Client: This site sets greasy side chains beside lysines and a polar loop, so a binder must cover a nonpolar surface without stranding charges or hydrogen-bonding groups. The target is a PRC-barrel domain-containing protein from the DPANN group, possibly just one domain of it.

Target sequence: MASKKFAIAKQLGGKRVITNKGEEIGRLSDMLIEEKSGKIDALLIEPNRESKLARNLATHDKLAIVPYKSVFAVSDVIVVDESLLA

Starting minibinder, 92 residues: SNVVEGELEREPDGTWRIRIRSTKRGDIDYRAPAGISSEDLLEKFVFLLLLKMPVTRAQIPAVADEIVEVFRRAGVEVSEDAAIAALRRLVQ

Here is the predicted structure of the unmutated complex.
């Protein structure tokens, strides 16, 4: 497993994360970055407690893990493909 | 109104520094490892830029030109097509 490290959470702006079906799953809090390559592996979100999808995501230190490959749009919100979430 | 500027610099220790300044949405000041590929650096720059700057599909060519120039000033060659592709992947 590649080494990971966190970005600077406050600077990321807390943008809402919403699925392609309109379900808000949380707010961007941090990122997991592969240390050697600098690639973005995942977004770390503060999960929306009212979202069953968010509650079912794997976590790192209480932040929900959203695979970066699931992101397909960044606008006023971050939109993720629900089919790519665990 | 929101004014956004992006900068890329190679630091003396060989790492990269990405700065995104936004009058309305706050700034990002982030470091990337020295060994990052130009393609990954571009993807990271575009993702961070879009956290602060709304971009429409019509604006992609102009924004891509600015990104290419930012990278060129930092000593990194990226094609306009690569910058457009990176934006198109994330801009609806």
């Amino acid at each position: 497993m590649a080494s990971k490290k966190f970005a600077i959470a406050k600077q990321l702006g807390g943008k809402r994360v919403i699925t392609n079906k309109g379900e808000e799953i949380g707010r961007l809090s941090d990122m997991l970055i592969e240390e050697k390559s600098g690639k973005i592996d995942a977004l770390l979100i503060e999960p929306n407690r009212e979202s069953k999808l968010a509650r079912n995501l794997a976590t790192h230190d209480k932040l929900a893990i959203v695979p970066y490959k699931s992101v397909f749009a960044v606008s006023d919100v971050i939109v993720v493909d629900e089919s790519l979430l665990a | 109104s929101n004014v956004v500027e992006g900068e890329l610099e190679r630091e003396p220790d060989g790492t990269w520094r990405i700065r995104i300044r936004s009058t309305k949405r706050g700034d990002i000041d982030y470091r990337a490892p020295a060994g990052i590929s130009s393609e990954d650096l571009l993807e990271k720059f575009v993702f961070l830029l879009l956290l602060k700057m709304p971009v429409t599909r019509a604006q992609i060519p102009a924004v891509a030109d600015e990104i290419v120039e930012v990278f060129r000033r930092a000593g990194v060659e990226v094609s306009e097509d690569a910058a457009i592709a990176a934006l198109r992947r994330l801009v609806q």

Consultant: The structures and effects on binding discussed here are a model's plausible estimates, not measurements. The binder's first helix lies across the target's Met31, Ile40, Leu43, Tyr68 and Val74, while its tail meets the strand from Phe72 to Val74. Each round is compared with the best design so far.

Client: The first round is p.Gln92Asn. The binder's terminal glutamine rests against the target's Phe72 and Ala73.

Consultant: The prediction comes out about level, so Gln92 stays. The shorter asparagine keeps Ala73 but loses Phe72, which suggests that this contact contributes little.

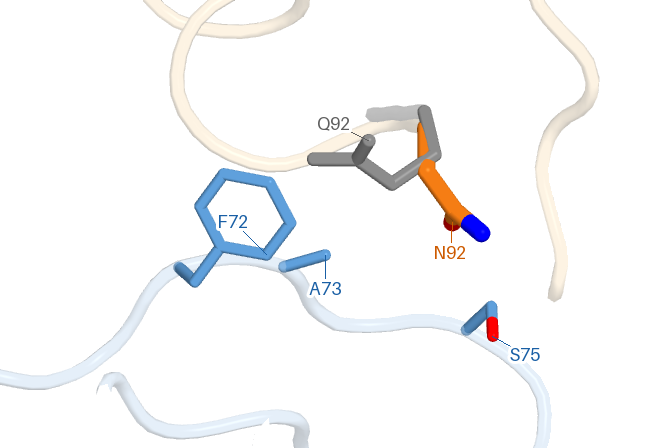
The p.Gln92Asn site near target Phe72, Ala73 and Ser75; in close-ups the old side chain is gray, the new one orange and target residues blue. Dashes in these pictures mark polar contacts in a single prediction; the text goes by what most predictions agree on, which may be fewer bonds.

Client: What about p.Asp40His? That aspartate, in the first helix, lies against the target's Lys39.

Consultant: It comes out ahead in the prediction and is carried forward. Histidine keeps the Lys39 contact and hydrogen-bonds to the target's Ser37 backbone, although binder Glu43 loses its hydrogen bond to target Tyr68. The new link to the loop may explain the gain.

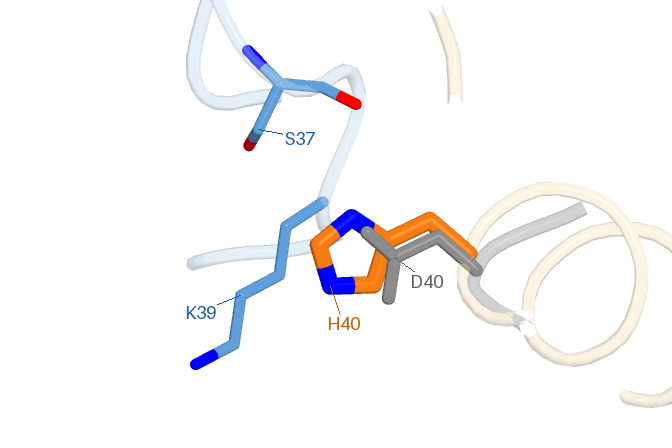
The p.Asp40His mutation beside target Ser37 and Lys39.

Client: Further along that helix, Leu50 sits against the target's Val74. How does p.Leu50His fare?

Consultant: Far behind in the prediction, with no trustworthy placement of the binder, so leucine stays. A polar ring is probably a poor partner for valine, which offers it no side-chain hydrogen bond.

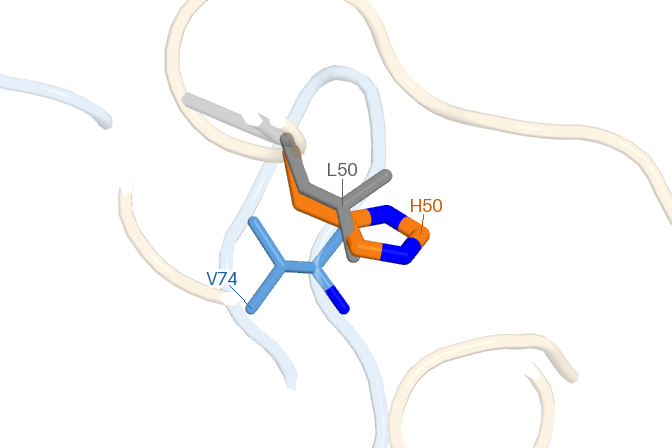
The p.Leu50His mutation beside target Val74.

Client: Next, p.Asp27Glu with p.Glu43Phe. Loop residue Asp27 grazes the target's Gln11, and helical Glu43 leans on its Tyr68.

Consultant: The pair comes out far behind in the prediction and is dropped. No reliable complex emerges. Replacing a carboxylate with a bulky ring beside Tyr68 is the more drastic change, but neither mutation is tested alone.

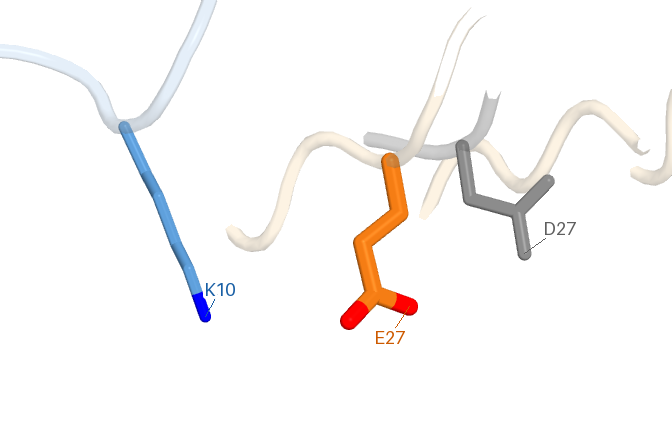
The p.Asp27Glu mutation with target Lys10.

Client: Phe47, in the first helix, nestles among the target's Met31, Ile40, Leu43, Tyr68 and Val74. What does p.Phe47Tyr do?

Consultant: It puts the design far behind in the prediction, and phenylalanine stays. The model cannot settle on a binding position. Tyrosine adds only a hydroxyl, so this largely nonpolar pocket may lack either room or a partner for it.

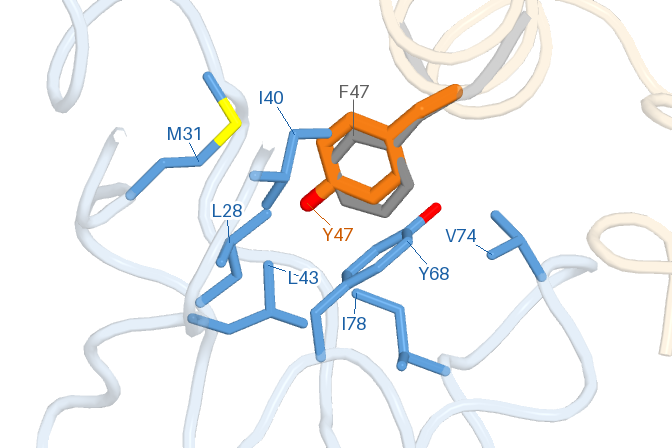
The p.Phe47Tyr variant laid onto the earlier design's pose, among target Met31, Ile40, Leu43, Tyr68 and Val74.

Client: And p.Phe47Ile with p.Arg89Leu? Phe47 occupies that pocket, while Arg89, in the third helix, brushes the target's Tyr68, Lys69, Val71 and Phe72.

Consultant: Together they come out far behind in the prediction, without a dependable pose, and neither is kept. Smaller, branched isoleucine may fill the pocket poorly, though losing the arginine could also contribute.

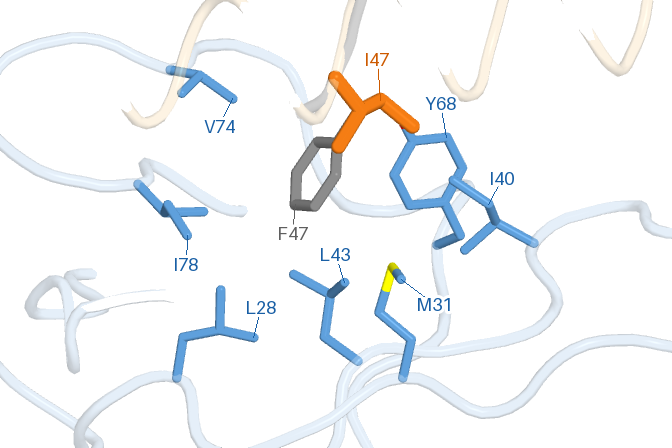
The p.Phe47Ile variant laid onto the earlier design's pose, among target Met31, Ile40, Leu43, Tyr68 and Val74.

Client: Now p.Lys52Tyr with p.Leu90Ala. Lys52, in the first helix, hydrogen-bonds to the target's Gln11 backbone. Leu90, in the third, covers target Val74 and shares a backbone hydrogen bond with it.

Consultant: The prediction leaves this pair far behind, so both original residues remain. The binder's placement becomes uncertain. Alanine could keep the backbone bond but would cover less of Val74, and tyrosine might fit badly near Gln11. The two effects cannot be separated.

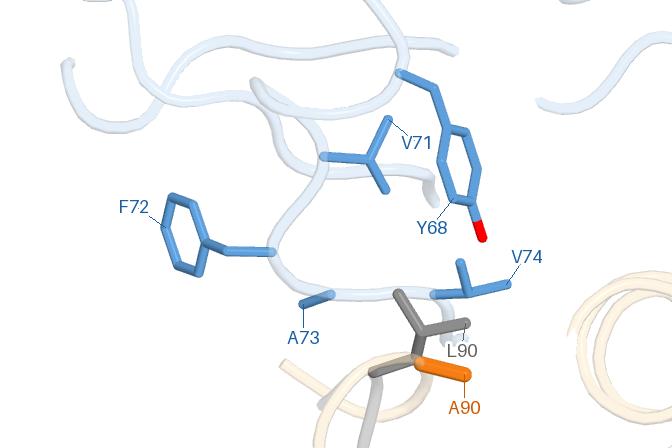
The p.Leu90Ala variant laid onto the earlier design's pose, near target Phe72, Ala73 and Val74.

Client: What happens with p.Phe47Met alone, in the pocket between the target's Met31 and Val74?

Consultant: Methionine comes out far behind in the prediction and is discarded. It yields no convincing complex. Since it too is hydrophobic, greasiness appears insufficient; the pocket probably favors the flat, rigid shape of a phenyl ring.

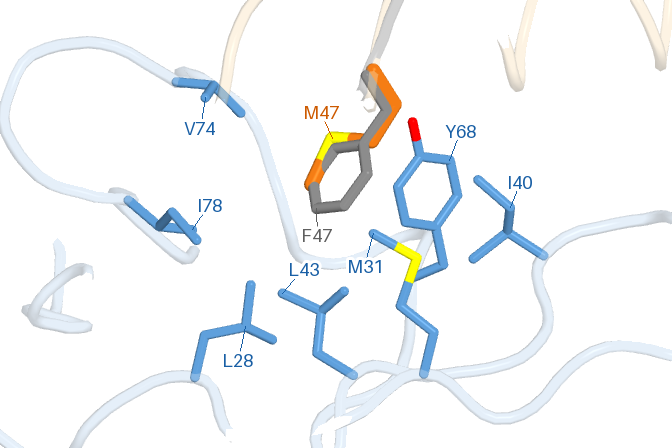
The p.Phe47Met mutation among target Met31, Ile40, Leu43, Tyr68 and Val74.

Client: Asp29, on the binder's third strand, only skims the target's Gln11. How about p.Asp29Gln?

Consultant: The prediction is essentially unchanged, and aspartate stays. Glutamine skims Gln11 just as lightly, so the charge here seems to matter little.

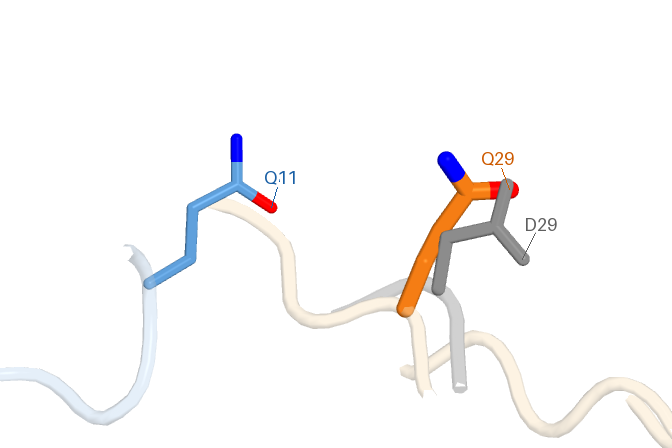
The p.Asp29Gln mutation beside target Gln11.

Client: Then p.Ile36Leu, where a binder loop rests on the target's Gly38?

Consultant: That comes out behind in the prediction, so isoleucine remains. Leucine still touches Gly38, and the contacts don't explain the loss. Isoleucine's branching near the backbone may suit this loop better.

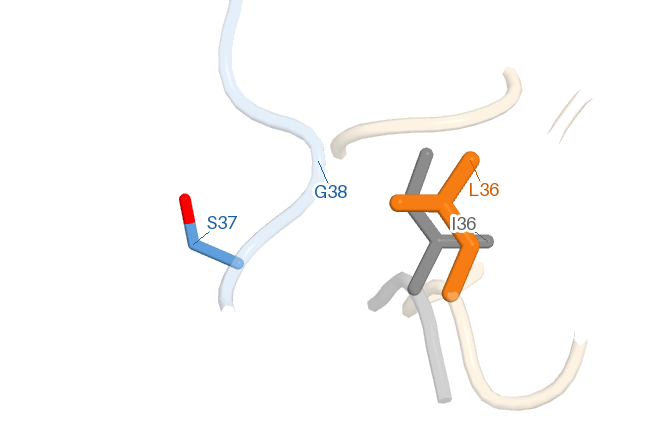
The p.Ile36Leu mutation beside target Ser37 and Gly38.

Client: Consider p.Pro33Ile with p.Lys52Arg. Loop residue Pro33 also touches the target's Gly38, and Lys52 donates a hydrogen bond to its Gln11 backbone.

Consultant: This pair comes out far ahead in the prediction, and both join His40 in the best design so far. The binder's new Ile33 lies against target Ser37 as well as Gly38, while arginine preserves the Gln11 bond. Broader coverage of the loop and arginine's extra hydrogen-bond donors are both plausible reasons, but neither mutation can take the credit alone.

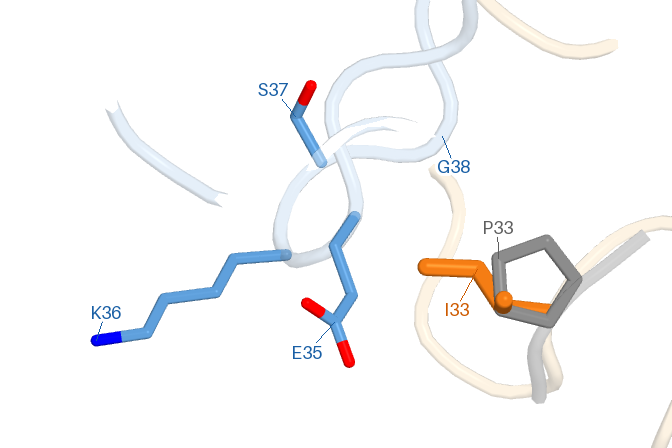
The p.Pro33Ile mutation beside target Glu35, Lys36, Ser37 and Gly38.

Client: What of p.Lys44Leu? This first-helix lysine hydrogen-bonds to the target's Gly38 backbone and lies against its Ile40.

Consultant: Leucine comes out ahead in the prediction and is adopted. It gives up the hydrogen bond but contacts both Met31 and Ile40 on the target. Binder Leu48 now reaches Met31 too, while binder Leu51 loses a backbone hydrogen bond to target Lys15. Extending the nonpolar surface beside Phe47 probably outweighs the lost bonds.

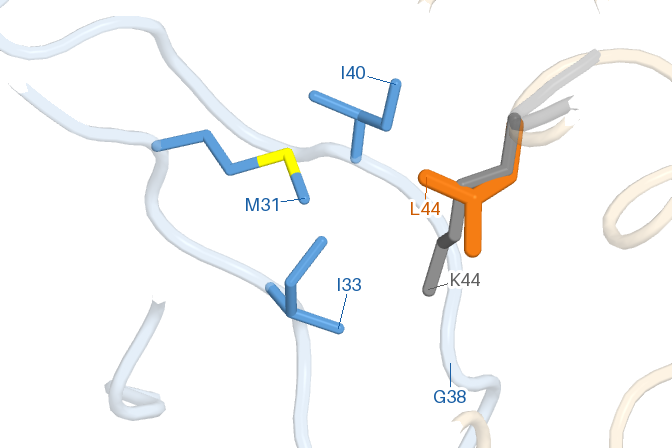
The p.Lys44Leu mutation among target Met31, Ile33, Gly38 and Ile40.

Client: Next come p.Arg25Lys and p.Phe47Gln. Loop residue Arg25 sits near a like charge, the target's Lys15, and Phe47 fills the nonpolar pocket.

Consultant: In the prediction they fall far behind, with no credible docking, and both are dropped. Lysine retains the positive charge, while glutamine offers a polar amide to a greasy pocket. The other Phe47 variants make glutamine the likelier cause, though this round doesn't isolate it.

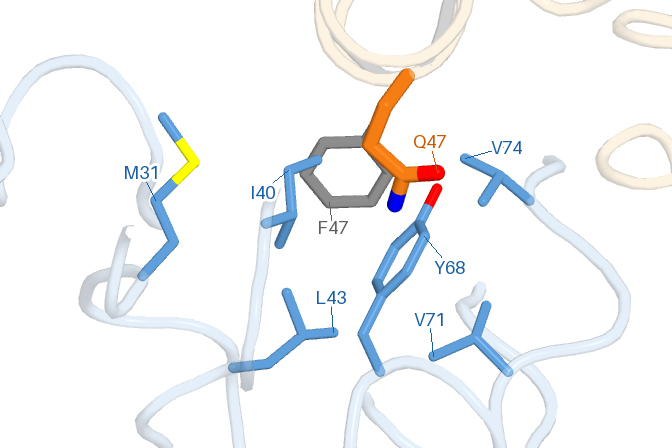
The p.Phe47Gln variant laid onto the earlier design's pose, among target Met31, Ile40, Leu43, Tyr68 and Val74.

Client: And p.His40Tyr with p.Arg52Gln? At this stage His40 simply rests on the target's Lys39, and Arg52 bonds to its Gln11 backbone.

Consultant: They come out about even in the prediction, so His40 and Arg52 stay. Tyrosine touches target Ser37 and Lys39, while glutamine makes no lasting contact. Binder Leu51 regains its backbone bond to Lys15, and binder Asp29 loses one it had acquired with Gln11. Gains and losses may cancel, but the arginine's bond looks dispensable in this combination.

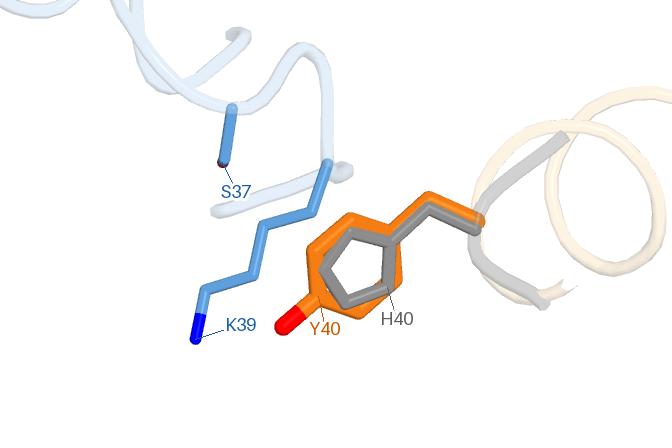
The p.His40Tyr mutation beside target Ser37 and Lys39.

Client: In the best design so far, Asp29 has that backbone hydrogen bond with the target's Gln11. What does p.Asp29His change?

Consultant: Little, according to the prediction, and aspartate is retained. Histidine makes the same bond, as is reasonable for a contact that uses the backbone.

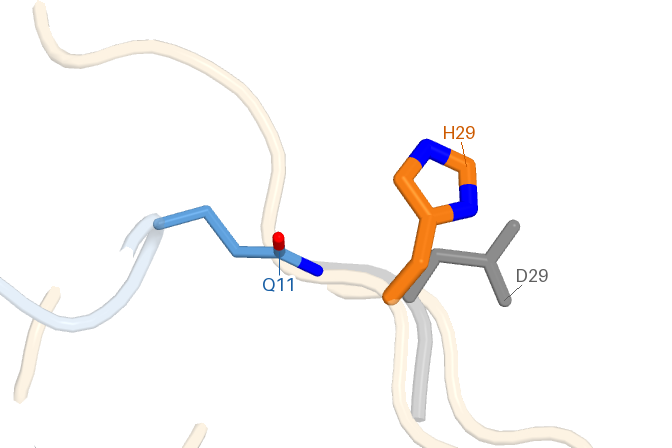
The p.Asp29His mutation beside target Gln11.

Client: How about p.His40Asp, restoring the starting residue where histidine touches the target's Lys39?

Consultant: It comes out neither ahead nor behind in the prediction, so histidine stays. Aspartate still meets Lys39. Binder Tyr30 gains contact with target Phe6, and binder Gln92 loses a hydrogen bond to the target's Phe72 backbone. Histidine's early advantage apparently depends on its surroundings, and its Ser37 bond is already absent before this round.

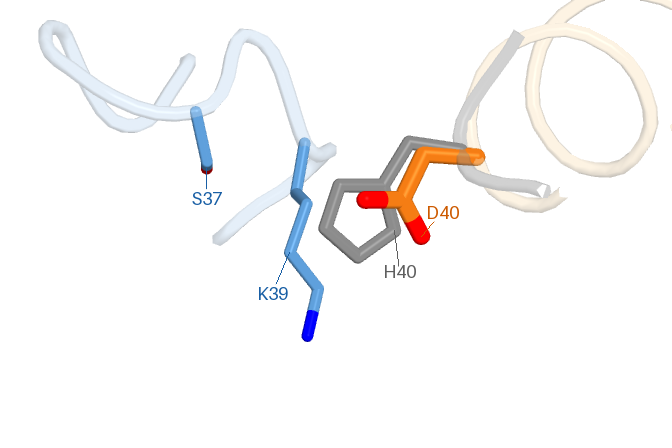
The p.His40Asp mutation beside target Ser37 and Lys39.

Client: What about p.Asp29Tyr, at the strand position bonded to the target's Gln11?

Consultant: The prediction shows no real difference, and Asp29 remains. Tyrosine loses the bond and only grazes target Lys10, which suggests that even the backbone contact here is optional.

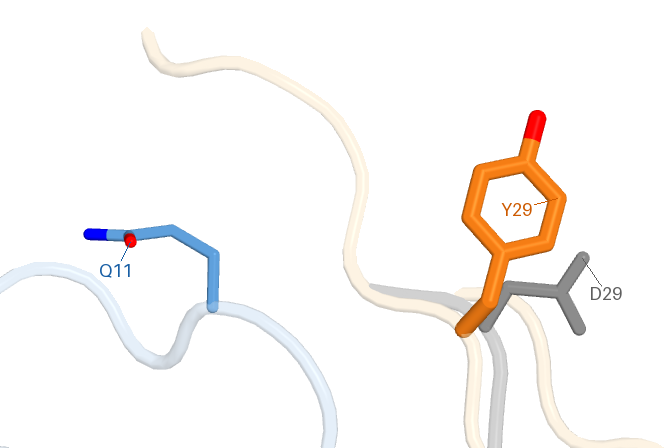
The p.Asp29Tyr mutation beside target Gln11.

Client: Now p.Asp29Leu with p.Leu50Asp. Asp29 has its backbone bond to the target's Gln11, and Leu50 covers its Val74.

Consultant: The combination comes out behind in the prediction and is not kept. Leu29 preserves the bond, and Asp50 still touches Val74. Binder Leu48 loses target Met31, and binder Leu51 trades packing against target Lys15 for a backbone hydrogen bond. Given the tolerance at position 29, a charge against valine is the likelier cause. That would fit the earlier histidine result, though this loss is milder.

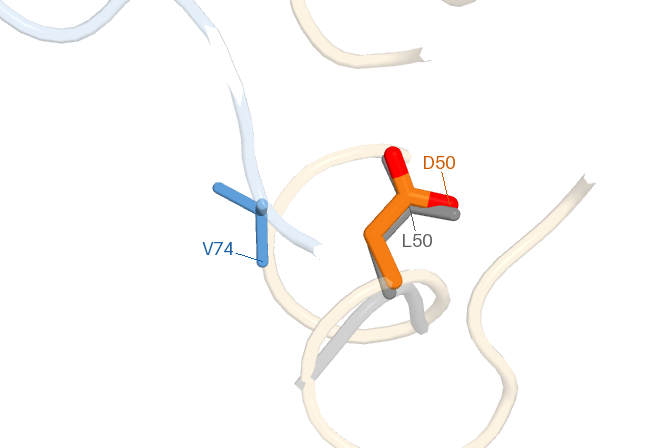
The p.Leu50Asp mutation beside target Val74.

Client: Which design is best overall?

Consultant: The one carrying p.Pro33Ile, p.Asp40His, p.Lys44Leu and p.Lys52Arg. It comes out far ahead of the start in the prediction, with a confidently modelled interface.

Final sequence: SNVVEGELEREPDGTWRIRIRSTKRGDIDYRAIAGISSEHLLELFVFLLLLRMPVTRAQIPAVADEIVEVFRRAGVEVSEDAAIAALRRLVQ

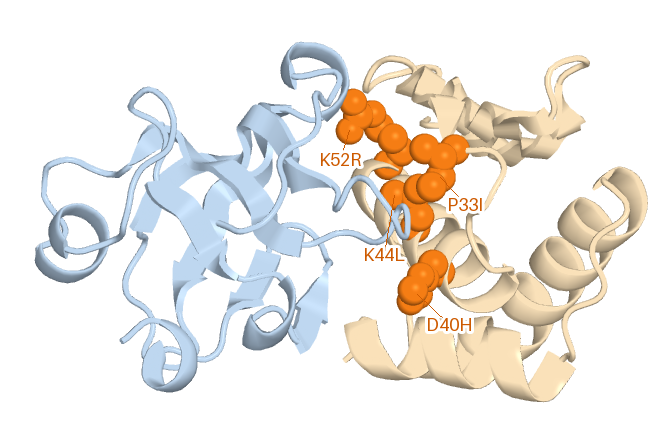
The whole final complex, with the target pale blue, the binder pale orange and side chains that differ from the start as orange spheres.

Client: So what does this target want from a binder?

Consultant: The predictions favor a nonpolar helix face centered on phenylalanine at binder position 47, in the pocket formed by target Met31, Ile40, Leu43, Tyr68 and Val74. Around it they favor leucines: binder Leu44 against Met31 and Ile40, and binder Leu50 against Val74. Binder Leu48, Leu51 and Leu90 extend that surface, though none is tested alone.

At the target's Ser37 and Gly38 loop, they favor isoleucine at binder position 36, and isoleucine at 33 as tested together with Arg52, which reaches the target's Gln11 backbone. Binder positions 29, 40 and 92 appear more forgiving.

The predictions argue against replacing Phe47, even with a close relative, against polar or charged side chains at binder position 50, and against leucine at 36. The paired changes at binder positions 27 and 43, and at 52 and 90, also call for caution. Overall, they favor closely fitted nonpolar side chains at the center, with polar groups kept to the rim.